# Side-chain changes in a nanobody against a bacterial toxin

The target was a toxin from Pseudomonadota, possibly a single domain of it. Its site comprised the N-terminal strand and neighbouring helices bearing both hydrophobic and charged side chains.

Target sequence: MSGFSVSKAAYADIRGIASNTQKTWGIERRRRYLDGLNEKFEVLARMPEMSHERQDFVPPVRISHYEKHLIIYAHHGDGGILIIRVLHQNMDVTSQLSS

Starting nanobody: EVQVVESGGGLVQPGGSLRLSCAASGFSSSSIIDAMAWYRQAPGNQHERVAIIYRDGDTEYRDSVKGRFTISRDNAKNTGYLQMNSLKSEDTAVYYCATWLVDPDGDVILSSYWGQGTQVTVSS

All structures and binding effects described here were computed, not measured. Numbering is sequential along each chain and follows no antibody scheme. Each trial modified the parent sequence, meaning the best design up to that point.

## The CDR3 contact surface

Trial 1 put tryptophan in place of Leu110, which paired its backbone with target Val6 and rested against Tyr11. With tryptophan installed, the nanobody was predicted to be a roughly equivalent binder, and leucine stayed. The indole added contacts with target Phe4, Asn38 and Phe41, but neighbouring binder residues lost theirs with Arg30, Tyr11 and Ile14, perhaps cancelling the gain.

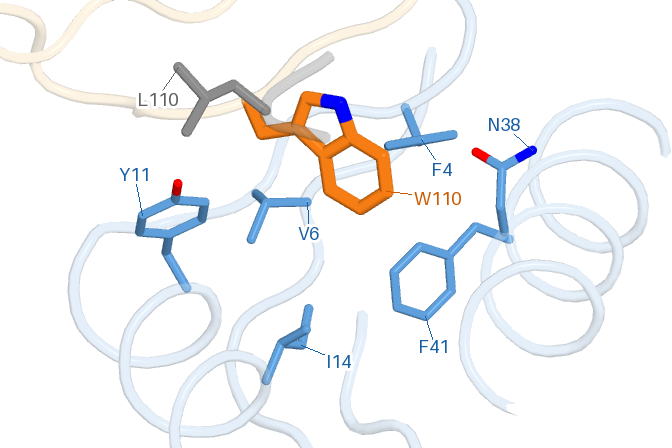
Tryptophan (orange) in place of Leu110 (gray), with target residues in blue, including Phe4, Tyr11 and Phe41. Dashes in these pictures mark polar contacts in a single prediction; the text goes by what most predictions agree on, which may be fewer bonds.

Trial 2 put isoleucine in place of Val108, which lay against target Tyr11, Ile14 and Arg15. When binding was computed, the variant bound more strongly than the parent sequence and replaced it. Isoleucine touched the same residues, so its extra carbon may have filled this helical patch more fully.

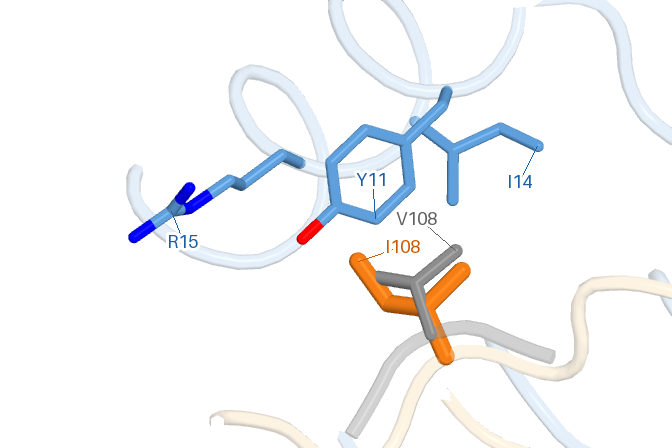
Isoleucine in place of Val108, with target Tyr11, Ile14 and Arg15.

Trial 3 combined leucine in place of Asp107, which formed a salt bridge with target Arg30, and serine in place of Leu110, which contacted target Val6 and Tyr11. Against the parent sequence, the variant lost heavily on predicted affinity and was dropped. No reliable complex emerged. Losing a charge pair and a hydrophobic side chain together may have been responsible.

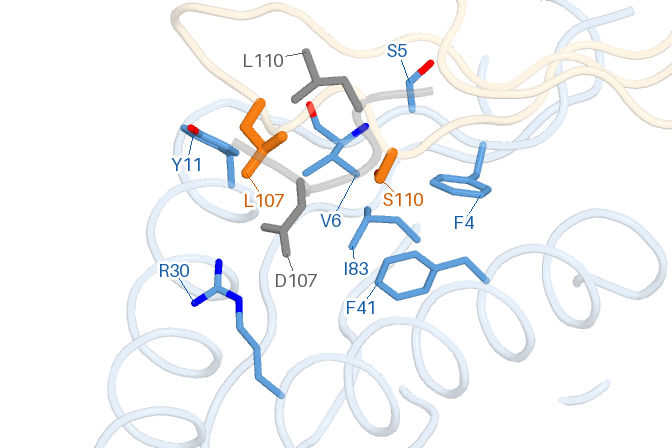
Leucine in place of Asp107 and serine in place of Leu110, laid onto the earlier pose, with target Val6, Tyr11 and Arg30.

Trial 4 put glutamate in place of Ile108, on the patch formed by target Tyr11, Ile14 and Arg15. Put simply, the binder was expected to stick about as before, so isoleucine remained. The binder shifted, and glutamate hydrogen-bonded to target Ser5 and His76 and touched Leu82. These new contacts may have offset losses that included the Arg30 salt bridge.

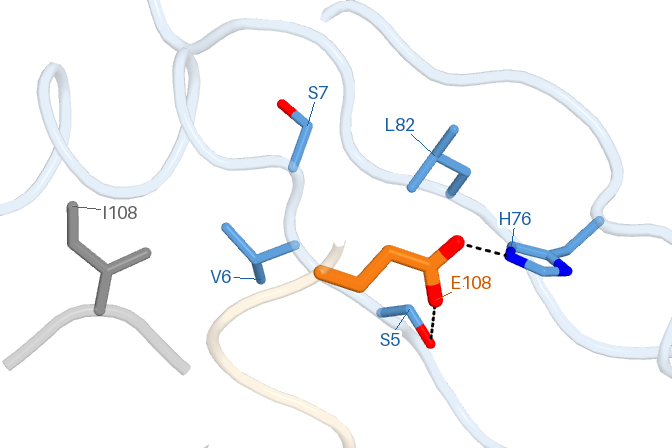
Glutamate in place of Ile108, with the old binder laid onto the new pose beside target Ser5, His76 and Leu82.

## CDR3 around target Phe4 and Glu42, and the loop tip

Trial 5 paired proline in place of Ile108, on that same patch, with glycine in place of Ser112. The serine made backbone hydrogen bonds with target Gly3 and Phe4, lay against Phe4 and hydrogen-bonded to Glu42. With both changes in place, predicted binding fell sharply, and neither was kept. The binder could not be placed with confidence, possibly because rigid proline and flexible glycine disturbed the loop's shape.

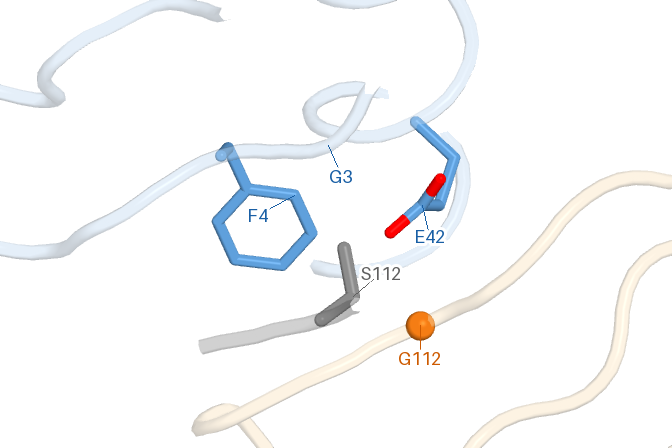
Glycine in place of Ser112, with target Gly3, Phe4 and Glu42.

Trial 6 put tyrosine in place of Trp100, a CDR3 residue hydrogen-bonded to target Glu42. With tyrosine installed, the model indicated a superior binder, which became the parent sequence. Tyrosine kept that bond and nestled against target Phe4 and Glu42, suggesting that the smaller ring fitted better. Elsewhere, framework Arg49 gained a salt bridge with target Glu39, while binder Asp103 lost its bond to Tyr11.

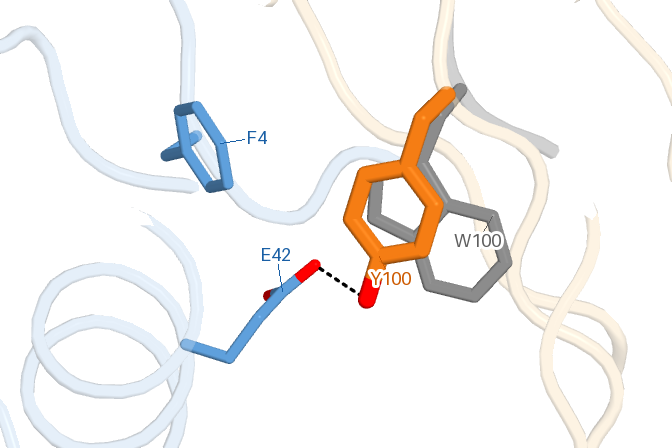
Tyrosine in place of Trp100, with target Phe4 and Glu42.

Trial 7 put aspartate in place of Gly106, which had no steady target contact. Assessed for binding, the variant was predicted to hold less strongly than the parent sequence and was set aside. Aspartate only grazed target Lys8. Despite some new contacts elsewhere, salt bridges to target Arg30 and Glu39 disappeared, suggesting an unfavourable loop rearrangement.

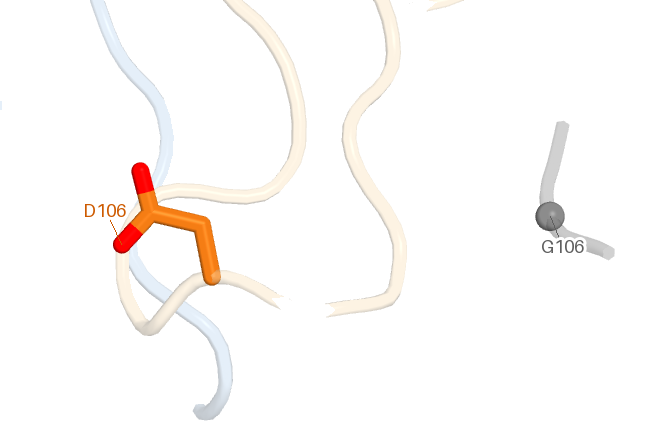
Aspartate in place of Gly106, with the old binder laid onto the new pose.

Trial 8 put threonine in place of Ser112, the partner of target Gly3, Phe4 and Glu42. The variant lost to the parent sequence by a wide margin in computed affinity, and serine stayed. Threonine preserved those contacts, but also pressed against Glu42, which lost its hydrogen bond with binder Tyr100. The added methyl group probably crowded this junction.

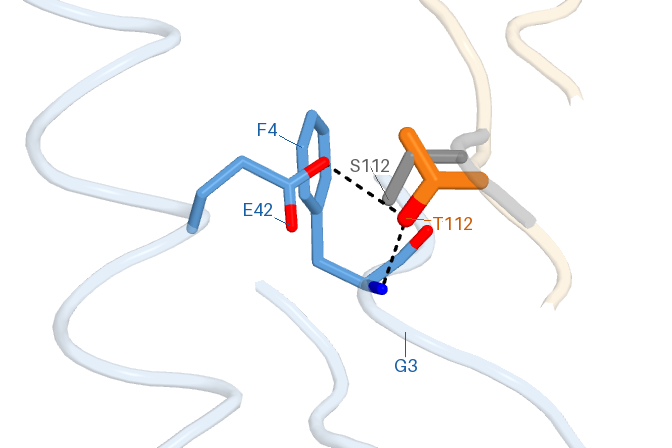
Threonine in place of Ser112, with target Gly3, Phe4 and Glu42.

Trial 9 combined alanine in place of Tyr100, which engaged target Phe4 and Glu42, with glycine in place of Asp107, the partner of target Arg30. In short, the modelled binder stuck far less tightly, and both changes were discarded. No dependable binding geometry was found. Loss of the ring, the salt bridge or both could have been the cause.

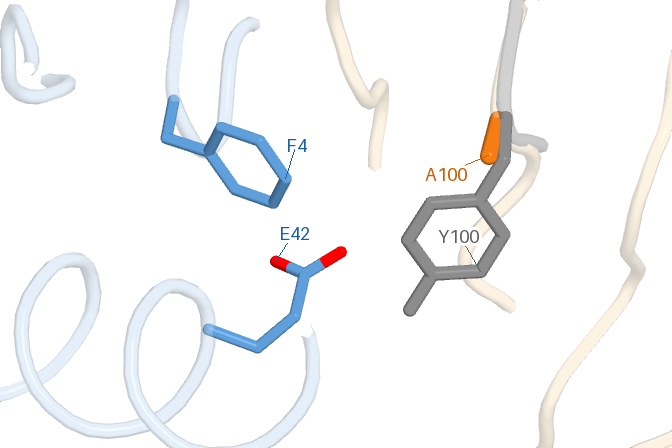
Alanine in place of Tyr100, with target Phe4 and Glu42.

## CDR2 and CDR3 along the helices and strand

Trial 10 put serine in place of Asp58, a CDR2 residue salt-bridged to target Arg31. With serine in place, predicted binding stayed about level, and aspartate was retained. Serine made no lasting contact, implying that the bridge contributed little.

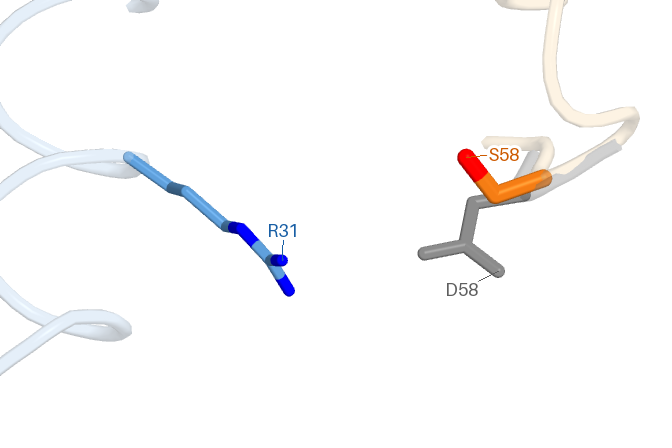
Serine in place of Asp58, with target Arg31.

Trial 11 tested leucine in place of Asp107 alone, removing the charge paired with target Arg30. With leucine installed, the nanobody was predicted to be an inferior binder, so aspartate remained. Leucine leaned on target Arg30 and Leu34, but nonpolar contact apparently could not replace the salt bridge.

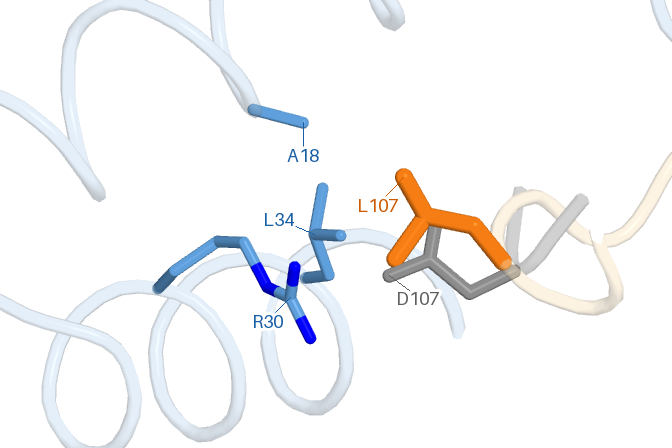
Leucine in place of Asp107, with target Ala18, Arg30 and Leu34.

Trial 12 put asparagine in place of Ser112, between the target's strand and Glu42. In the binding calculation, the variant bound far less strongly than the parent sequence and was rejected. It had no reliable bound arrangement. Like threonine, asparagine can form hydrogen bonds but was probably too bulky here.

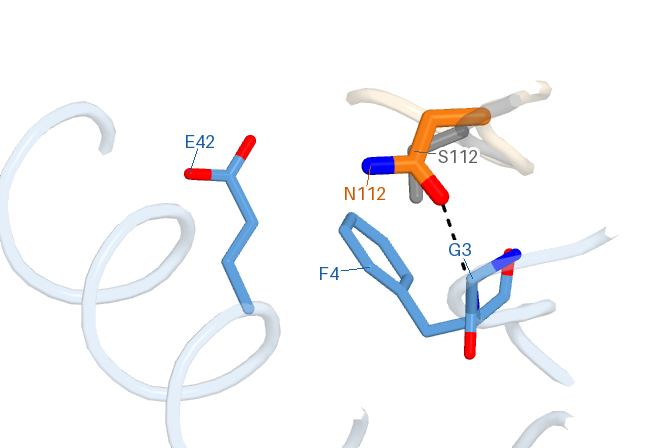
Asparagine in place of Ser112, with target Gly3, Phe4 and Glu42.

Trial 13 combined glutamine in place of Asp58, the partner of target Arg31, with lysine in place of Ile109, which touched target Phe4 and Asn38. Against the parent sequence, the pair lost badly on predicted affinity and was dropped. Glutamine made no steady contact, and lysine retained only Asn38. Since serine had been tolerated at 58, lost hydrophobic contact with Phe4 seemed the likelier cause, although lysine was never tested alone.

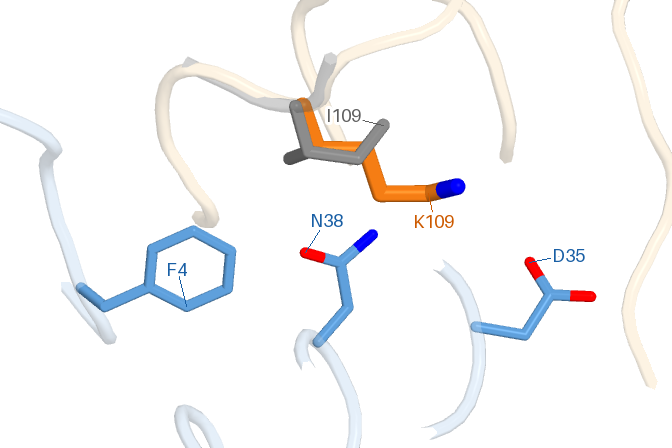
Lysine in place of Ile109, with target Phe4, Asp35 and Asn38.

## The loops near target Tyr11 and Arg31

Trial 14 introduced glycine in place of Val102 and aspartate in place of Gly106, two CDR3 positions without steady target contacts. Put simply, the pair was predicted to make the binder stick more tightly, and both changes entered the parent sequence. Asp106 now lay against target Tyr11 and hydrogen-bonded to it, while Gly102 had no stable partner. Because aspartate alone had been unfavourable, glycine may have freed the loop to position it.

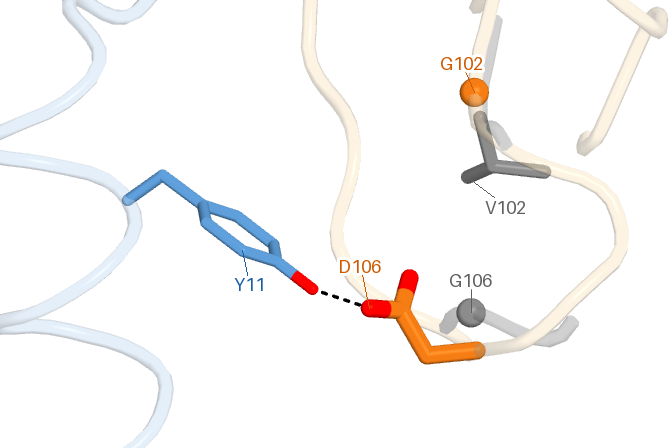
Glycine in place of Val102 and aspartate in place of Gly106, with target Tyr11.

Trial 15 put leucine in place of Asp106, the new partner of target Tyr11. With leucine in place, computed binding fell steeply, and aspartate stayed. Leucine contacted target Arg15 instead. Binder Asp103 regained a hydrogen bond to Tyr11, but this apparently did not make up for the lost Asp106 interaction.

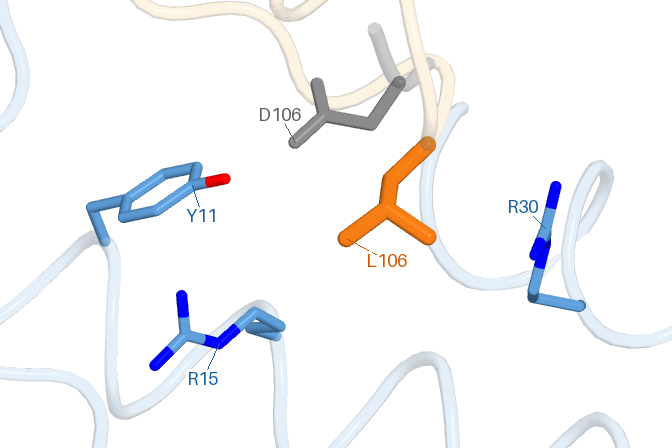
Leucine in place of Asp106, with target Tyr11, Arg15 and Arg30.

Trial 16 put lysine in place of Asp58, reversing the charge paired with target Arg31. With lysine installed, the prediction was for a roughly equivalent binder, and the parent sequence stood. Lysine sat near the like-charged arginine without evident cost, perhaps because water screened the charges.

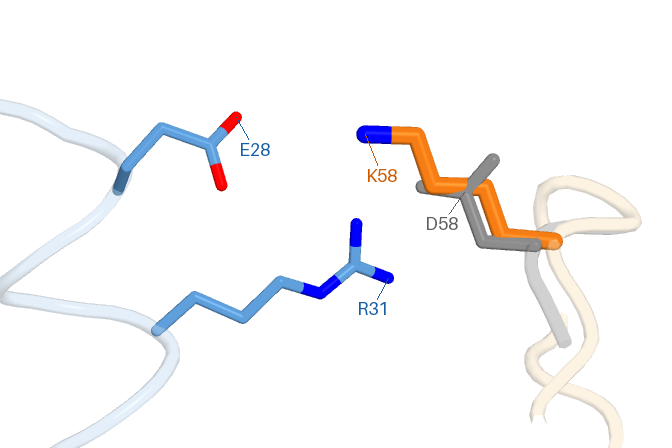
Lysine in place of Asp58, with target Glu28 and Arg31.

## The whole interface

The best design came from trial 14 and was predicted to bind far better than the starting nanobody. It carried tyrosine in place of Trp100, glycine in place of Val102, aspartate in place of Gly106 and isoleucine in place of Val108.

Final sequence: EVQVVESGGGLVQPGGSLRLSCAASGFSSSSIIDAMAWYRQAPGNQHERVAIIYRDGDTEYRDSVKGRFTISRDNAKNTGYLQMNSLKSEDTAVYYCATYLGDPDDDIILSSYWGQGTQVTVSS

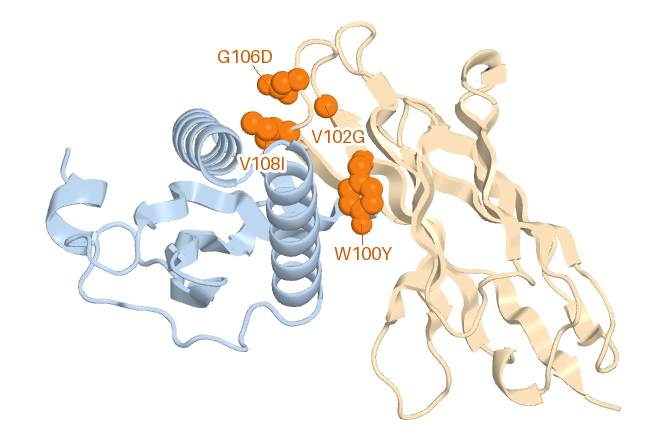
The final complex, with the target in pale blue, the binder in pale orange and side chains that differ from the start as orange spheres.

The predictions favoured a binder that paired its backbone with the target's N-terminal strand through Leu110, Ser112 and framework Trp114. Beside target Phe4 and Glu42, they preferred a small hydroxyl side chain, serine, at 112 and a hydrogen-bonding ring, tyrosine, at 100, probably with a hydrophobic residue at 109. On the helices, they favoured isoleucine over valine at 108, although glutamate matched isoleucine in a shifted pose. They also favoured aspartate at 107 for target Arg30, and aspartate at 106 for target Tyr11 when accompanied by Gly102.

The changes to avoid, by the same predictions, were larger side chains at 112, leucine in place of the aspartate at 106 or 107, and Asp106 with valine still at 102. Extra bulk at 110 brought no net gain, and the charge at 58 mattered little.